# Side-chain swaps in a nanobody against a DUF1318 domain-containing protein

Target, from Alphaproteobacteria: MKRMMALAGVFLLLSAPAMAQNMTPRGWDGLDDAKVQGLVGERYDGYVAPVREDVPQDMLPSIESINNERLERYEAIAERNRLELQAVQGLAGEKLIEMTPEGQYVMPQEGQWVRKNNNSHP

Starting nanobody: DVQLVESGGGLVQAGGSLRLSCAASGFTFSRFIMYWGRQAPGKGREWVSGIGGKGRYTAYASSVKGRFTISRDNAKNTLYLQMNNLKPEDTALYYCVKIGNDDGINLFDDDANNYWGQGTQVTVSS

Predicted starting complex, target first:
Amino acid sequence: MKRMMALAGVFLLLSAPAMAQNMTPRGWDGLDDAKVQGLVGERYDGYVAPVREDVPQDMLPSIESINNERLERYEAIAERNRLELQAVQGLAGEKLIEMTPEGQYVMPQEGQWVRKNNNSHP
Amino acid sequence: DVQLVESGGGLVQAGGSLRLSCAASGFTFSRFIMYWGRQAPGKGREWVSGIGGKGRYTAYASSVKGRFTISRDNAKNTLYLQMNNLKPEDTALYYCVKIGNDDGINLFDDDANNYWGQGTQVTVSS
């Protein structure tokens, strides 16, 4: 009985949770739904943004988290390849816009949201 | 099958120019980021220049910026690299590369998903 009391200083602190996988850099499953709903879109510079002013406010931290991870990736690519950050951002933006399904929103030029166009296919 | 066939390499004196071409087939060329890579003797592969699928955005390694120009002709499925003011340190095997990853975020990674041509040799003498 007193041997167990000699270990009385053991507190099991809950370890910090592993990053919730739905909040990791790969967590854009919620991003995909937001794009389908027309709430967010891909910008020319490789970042996501709200398409409209009335997007749910609880979405904004998720958008910021995605963009922070993208920035880290773009910075790493730029450093590894000796490129300017803006060039990496522009190449990523063009690709991400191209991959965007028809009917979803993109910003191919600053300040110009458009829906991806059925007539862009030959 | 993806095919990338480079041409236009050769021997050139320092200060000279070359134009590399890459004929692409087996995929929808205009949908993909393309780039030029190079490998100098005894060194690892180095990214040189990239271009978006529509050709609106270009990027260059700092060592070649202002001297090299990447372009593409989507009607001919052809990627180009105009190389001006060549230096001995530009001597390398030059590769045409198709980005294999579709998510856009792993740009310029040289993982197994990228497709590389056989390369064309550029040799710059002093």

The site is mostly helical. The target presents a nonpolar patch (Ile77, Leu83, Ala87, Leu91, Ala92) bordered by charged residues, including Arg73, Glu84, Glu94 and Lys95. The nanobody, which carries every swap, meets it mainly through CDR2 and CDR3. Numbering is sequential along each chain, not by an antibody scheme.

All structures are predicted, and binding outcomes are computed from them rather than measured. The running best begins as the starting nanobody.

## Ser30Asn

Ser30Asn in CDR1 leaves predicted affinity about level. Both polar side chains only graze target Glu98, and new packing elsewhere, against target Glu94 and Leu83, brings no net gain.

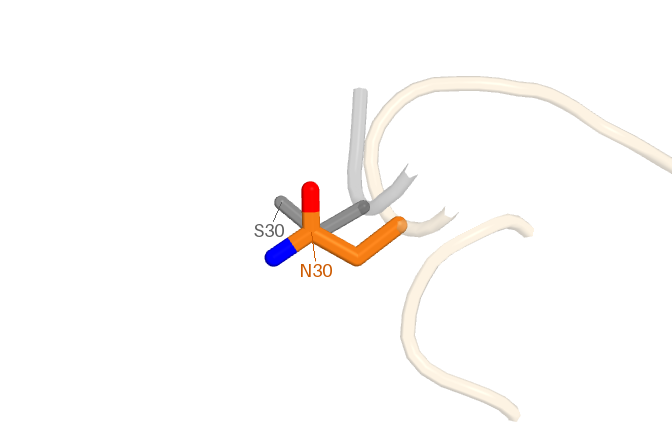
Ser30Asn, with the old side chain gray and the new one orange; target residues, blue in close-ups, are too distant to appear here. Here and below, any dashes link polar atoms that lie close in one sampled model; only those that persist from model to model count as bonds in the text.

## Leu107Met

With Leu107Met in CDR3, computed binding holds steady. Methionine, also nonpolar, keeps leucine's contact with target Ala92. The pose shifts: binder Asp109 trades its salt bridge with target Arg80 for one with Arg73, and binder Phe108 leaves target Leu91.

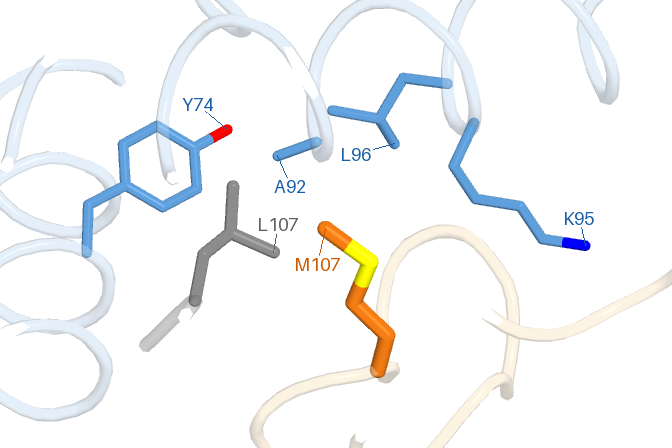
Leu107Met near target Tyr74, Ala92, Lys95 and Leu96, with the old binder laid onto the new pose.

## Phe108Tyr

Phe108Tyr in CDR3 is predicted to destabilize the complex. Phenylalanine packs against target Ile77 and Leu91, whereas the tyrosine design cannot be placed reliably. The added hydroxyl may be costly to bury in this nonpolar patch.

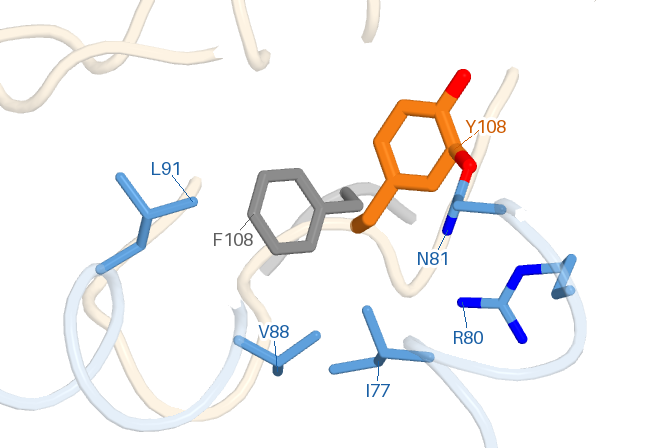
Phe108Tyr near target Ile77, Arg80, Asn81, Val88 and Leu91.

## Asn114Asp

Asn114Asp in CDR3 makes little difference to predicted affinity. The pose moves, but neither residue touches the target consistently, so the added charge has no evident partner.

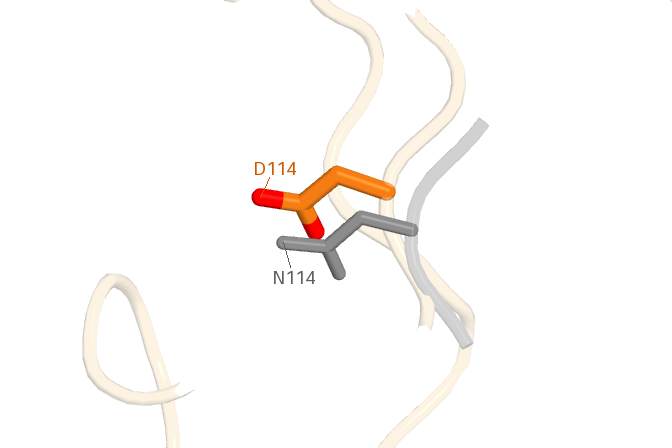
Asn114Asp, with no target residue near enough to draw.

## Leu107Glu

Computed binding goes down with Leu107Glu. Leucine rests against target Ala92, while glutamate leaves the pose uncertain. Since methionine is tolerated here, the likely problem is placing a charge against a nonpolar surface.

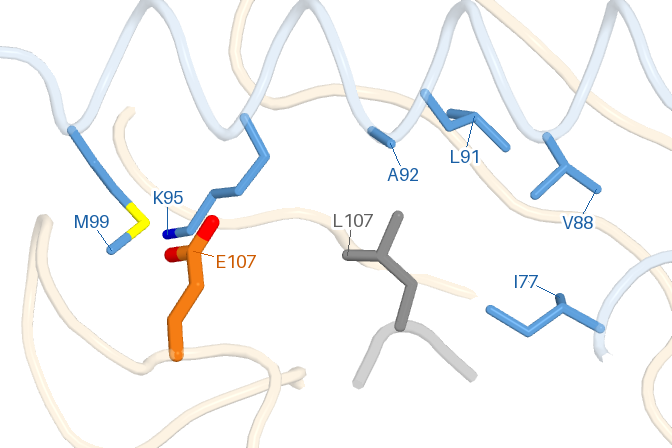
Leu107Glu laid onto the earlier pose, near target Ile77, Leu91, Ala92 and Lys95.

## Ala59Met

Ala59Met in CDR2 comes out behind in the prediction. Alanine's methyl group fits against target Ala87 and Leu91, and the methionine design has no dependable pose. The longer side chain probably lacks room.

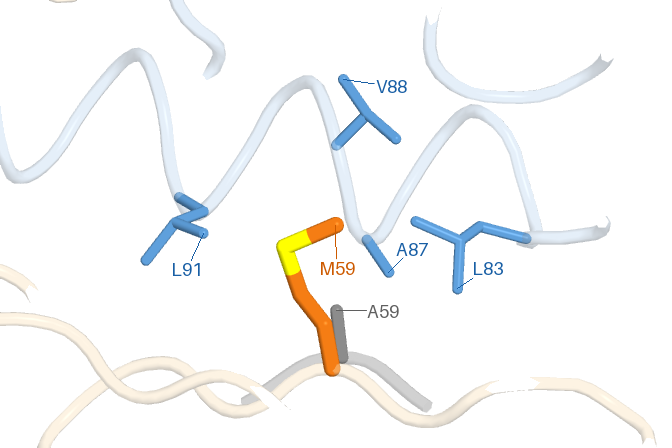
Ala59Met near target Leu83, Ala87, Val88 and Leu91.

## Arg31Asn, Arg56His and Gly104Trp

Predicted affinity falls when Arg31Asn (CDR1), Arg56His (CDR2) and Gly104Trp (CDR3) are combined, and the pose becomes unreliable. Beforehand, Arg31 hydrogen-bonds to target Lys95 through a backbone contact, Arg56 brushes target Glu94, and Gly104 lies near target Ala92, Lys95, Leu96 and Met99. Tryptophan could crowd that space, but no swap is tested alone.

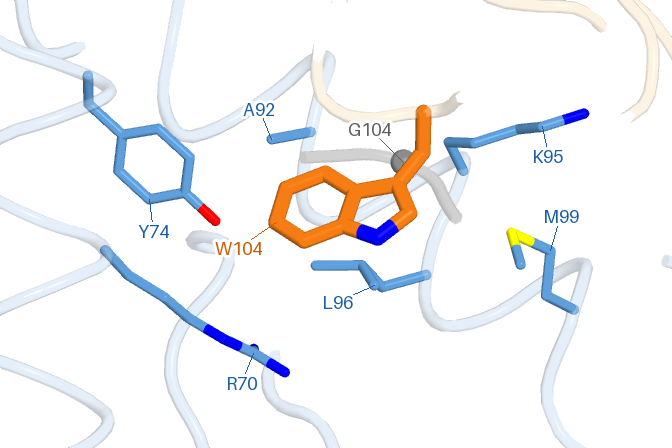
Gly104Trp near target Tyr74, Ala92, Lys95, Leu96 and Met99.

## Phe32Trp, Ile51Asp and Arg56His

Together, Phe32Trp (CDR1), Ile51Asp and Arg56His (both CDR2) are predicted to destabilize the complex, with no clear placement of the binder. Phe32 has no steady target contact, and Ile51 and Arg56 only skim target Leu91 and Glu94, respectively. These contacts do not explain the loss, though a charge at position 51 might disturb the nanobody's own packing.

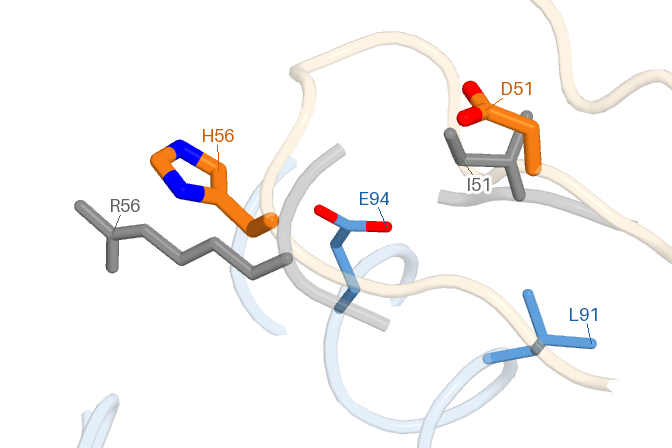
Arg56His and Ile51Asp near target Leu91 and Glu94.

## Ile51Thr

Ile51Thr leaves computed binding essentially unchanged. Threonine is branched like isoleucine and remains just as marginal to target Leu91. Binder Tyr57 gains a hydrogen bond to the backbone of target Gln86 and packing on Ala87, without a net benefit.

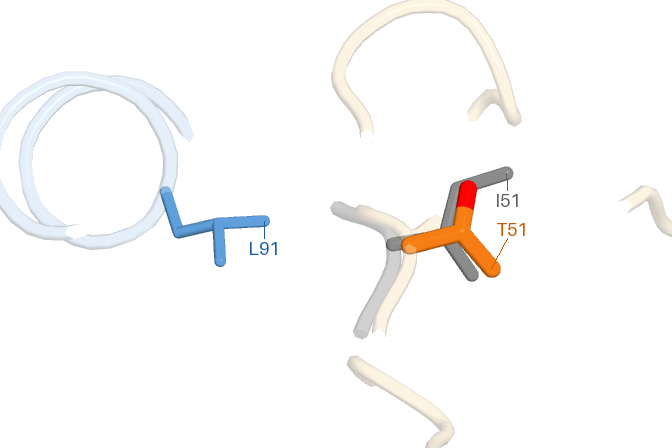
Ile51Thr beside target Leu91.

## Tyr57Ala

Predicted affinity rises sharply with Tyr57Ala in CDR2, and this design becomes the running best. Alanine retains tyrosine's packing against target Gly90, Leu91 and Glu94. Binder Gly55, Arg56 and Ala57 each gain a backbone hydrogen bond to target Glu94. Removing the ring apparently lets the loop settle against the helix, where its main chain can engage the glutamate.

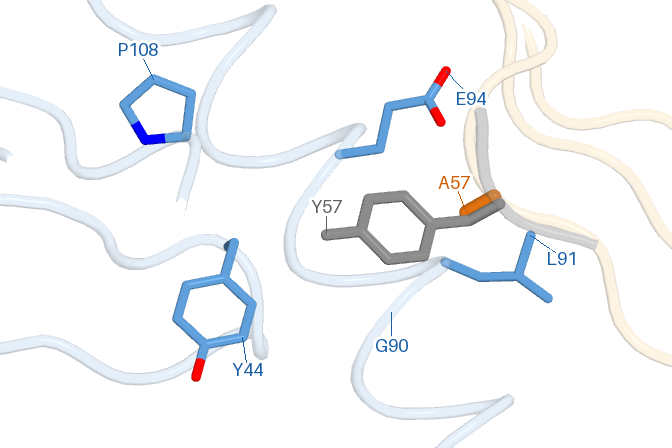
Tyr57Ala near target Tyr44, Gly90, Leu91, Glu94 and Pro108.

## Arg56Ile

Arg56Ile, added to the Ala57 design, is predicted to stabilize the complex and is carried forward. Isoleucine keeps the backbone hydrogen bond to target Glu94 and also packs against that residue, a contact binder Ala57 gives up. Arginine forms no salt bridge here, so covering the glutamate's nonpolar stem may be worth more than an opposite charge.

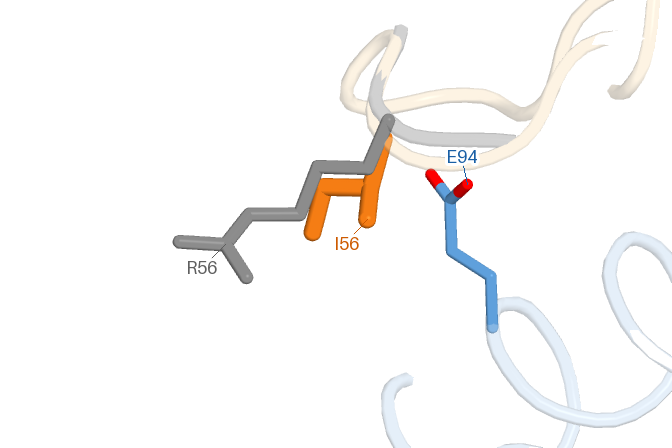
Arg56Ile beside target Glu94.

## Gly53Asn

Gly53Asn in CDR2 lowers computed binding, so the running best keeps glycine. Asparagine packs against target Glu98 but loses glycine's backbone hydrogen bond to target Glu94. The loop may need glycine's flexibility to adopt its bound shape.

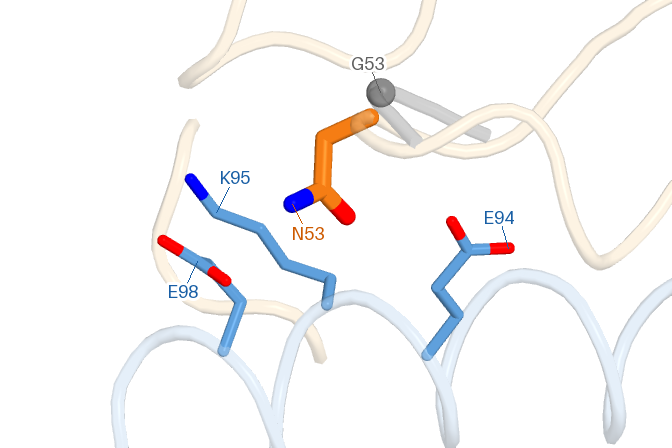
Gly53Asn near target Glu94, Lys95 and Glu98.

## Ile99Asp, Ile105Leu and Leu107Val

The CDR3 swaps Ile99Asp, Ile105Leu and Leu107Val come out ahead in the prediction and all enter the running best. Ile99 has no steady target contact, whereas Asp99 forms a salt bridge with target Lys95. Leu105 extends packing from target Arg73 alone to Arg70, Tyr74 and Leu96 as well. Val107 keeps target Ile77 and Ala92 and adds Leu91.

Elsewhere, binder Ile33 gains packing on target Leu91 and Lys95, while binder Arg31 loses its bond to Lys95 and Trp47 its contact with target Leu83. Charge pairing and broader packing could both contribute, but their shares cannot be separated.

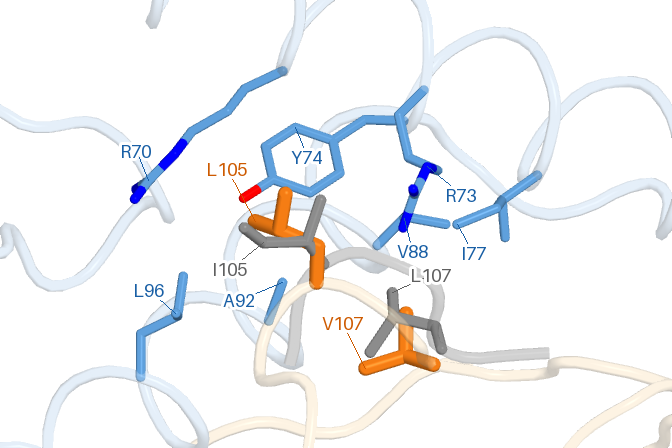
Ile105Leu and Leu107Val near target Arg70, Arg73, Tyr74, Ile77, Ala92 and Leu96.

## Arg31Lys, Gly50Ser and Ile56Arg

With Arg31Lys, Gly50Ser and Ile56Arg, predicted affinity falls far below the running best. Lys31 and Ser50 turn glancing contacts into packing on target Glu98 and Leu91, respectively. Arg56 keeps its backbone bond but loses packing on target Glu94, and binder Ala59 leaves target Ala87. Restoring arginine undoes an earlier gain, though it may not account for the whole drop.

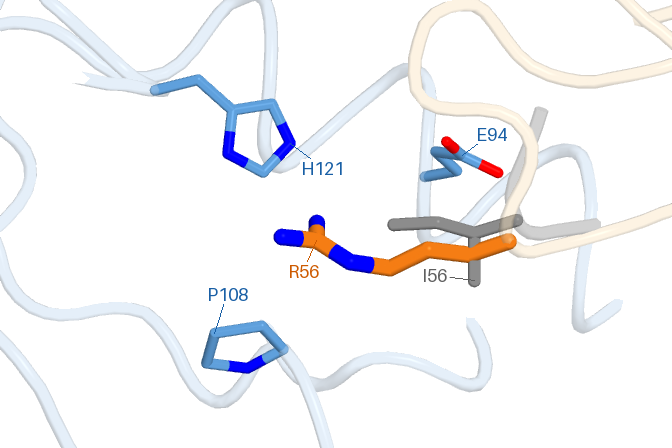
Ile56Arg near target Glu94, Pro108 and His121.

## Gly50Val, Ala57Lys and Leu105Met

Gly50Val, Ala57Lys and Leu105Met come out far behind in the prediction. Val50 packs against target Leu91, which glycine only grazes. Lys57 hydrogen-bonds to the backbone of target Tyr44 and Gly90 but loses alanine's contacts with Leu91 and Glu94. Met105 gives up target Tyr74 and Leu96. Binder Ile56 and Ala59 also disengage from target Glu94 and Ala87, suggesting that added bulk displaces CDR2, although no single swap can be blamed.

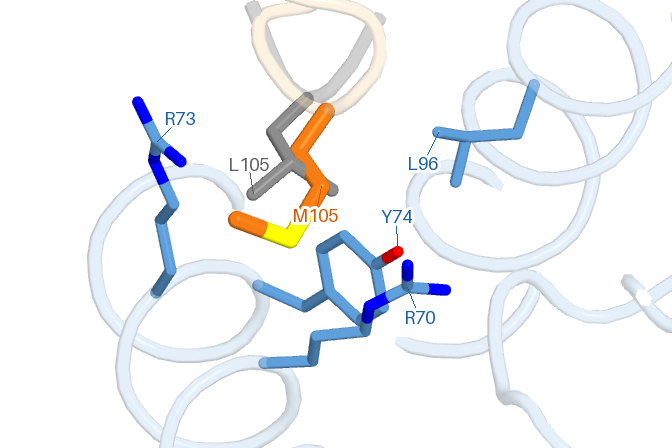
Leu105Met near target Arg70, Arg73, Tyr74 and Leu96.

## Gly52Asp, Asn101Lys and Phe108Gly

Computed binding goes down steeply with Gly52Asp (CDR2), Asn101Lys and Phe108Gly (both CDR3), and no trustworthy pose emerges. Gly52 lies near target Leu91 and Glu94, and Asn101 near target Lys95, so both new charges could meet like charges. Glycine at 108 removes the ring that packs against target Leu83 and Leu91. Any of these could contribute.

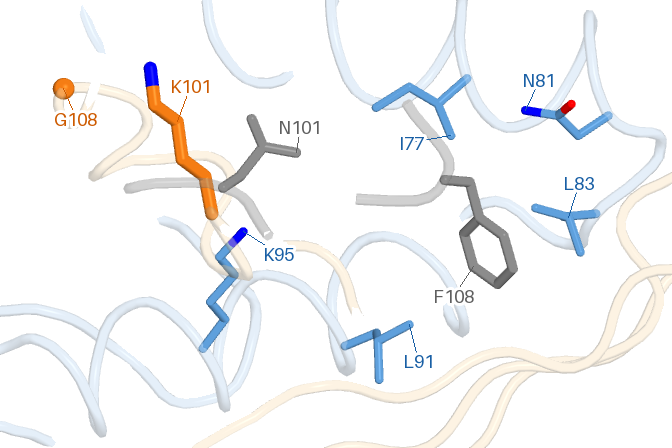
Phe108Gly and Asn101Lys laid onto the earlier pose, near target Ile77, Leu83, Leu91 and Lys95.

## The final design and what the target favors

The overall best design carries Arg56Ile, Tyr57Ala, Ile99Asp, Ile105Leu and Leu107Val. Its interface is confidently modelled, and its predicted affinity is far above that of the start.

Final nanobody: DVQLVESGGGLVQAGGSLRLSCAASGFTFSRFIMYWGRQAPGKGREWVSGIGGKGIATAYASSVKGRFTISRDNAKNTLYLQMNNLKPEDTALYYCVKDGNDDGLNVFDDDANNYWGQGTQVTVSS

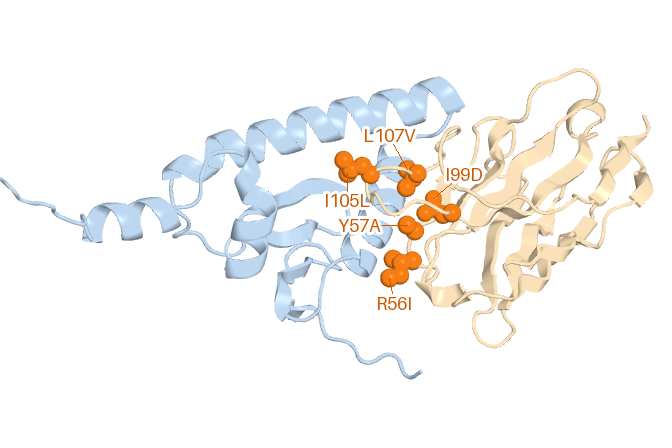
The final complex, with the target pale blue, the binder pale orange and side chains that differ from the start as orange spheres.

The predictions favor a CDR2 that lies close to the target helix, with binder residues 54 to 57 making backbone hydrogen bonds to target Glu94. This goes with glycine at binder position 53, isoleucine at 56, and small alanines at 57 and 59.

In CDR3, they favor nonpolar Leu105, Val107 and Phe108 covering target Tyr74, Ile77, Leu83, Leu91, Ala92 and Leu96, with Asp99 opposite target Lys95. Support for Asp99, Leu105 and Val107 comes as a group. Binder Lys54 and Lys65 add salt bridges to target Glu98 and Glu84.

The predictions disfavor bulk at binder positions 57 and 59, asparagine at 53, a negative charge at 107 and a ring hydroxyl at 108. Replacing glycine at 50, 52 or 104 also accompanies predicted losses, but only alongside other swaps.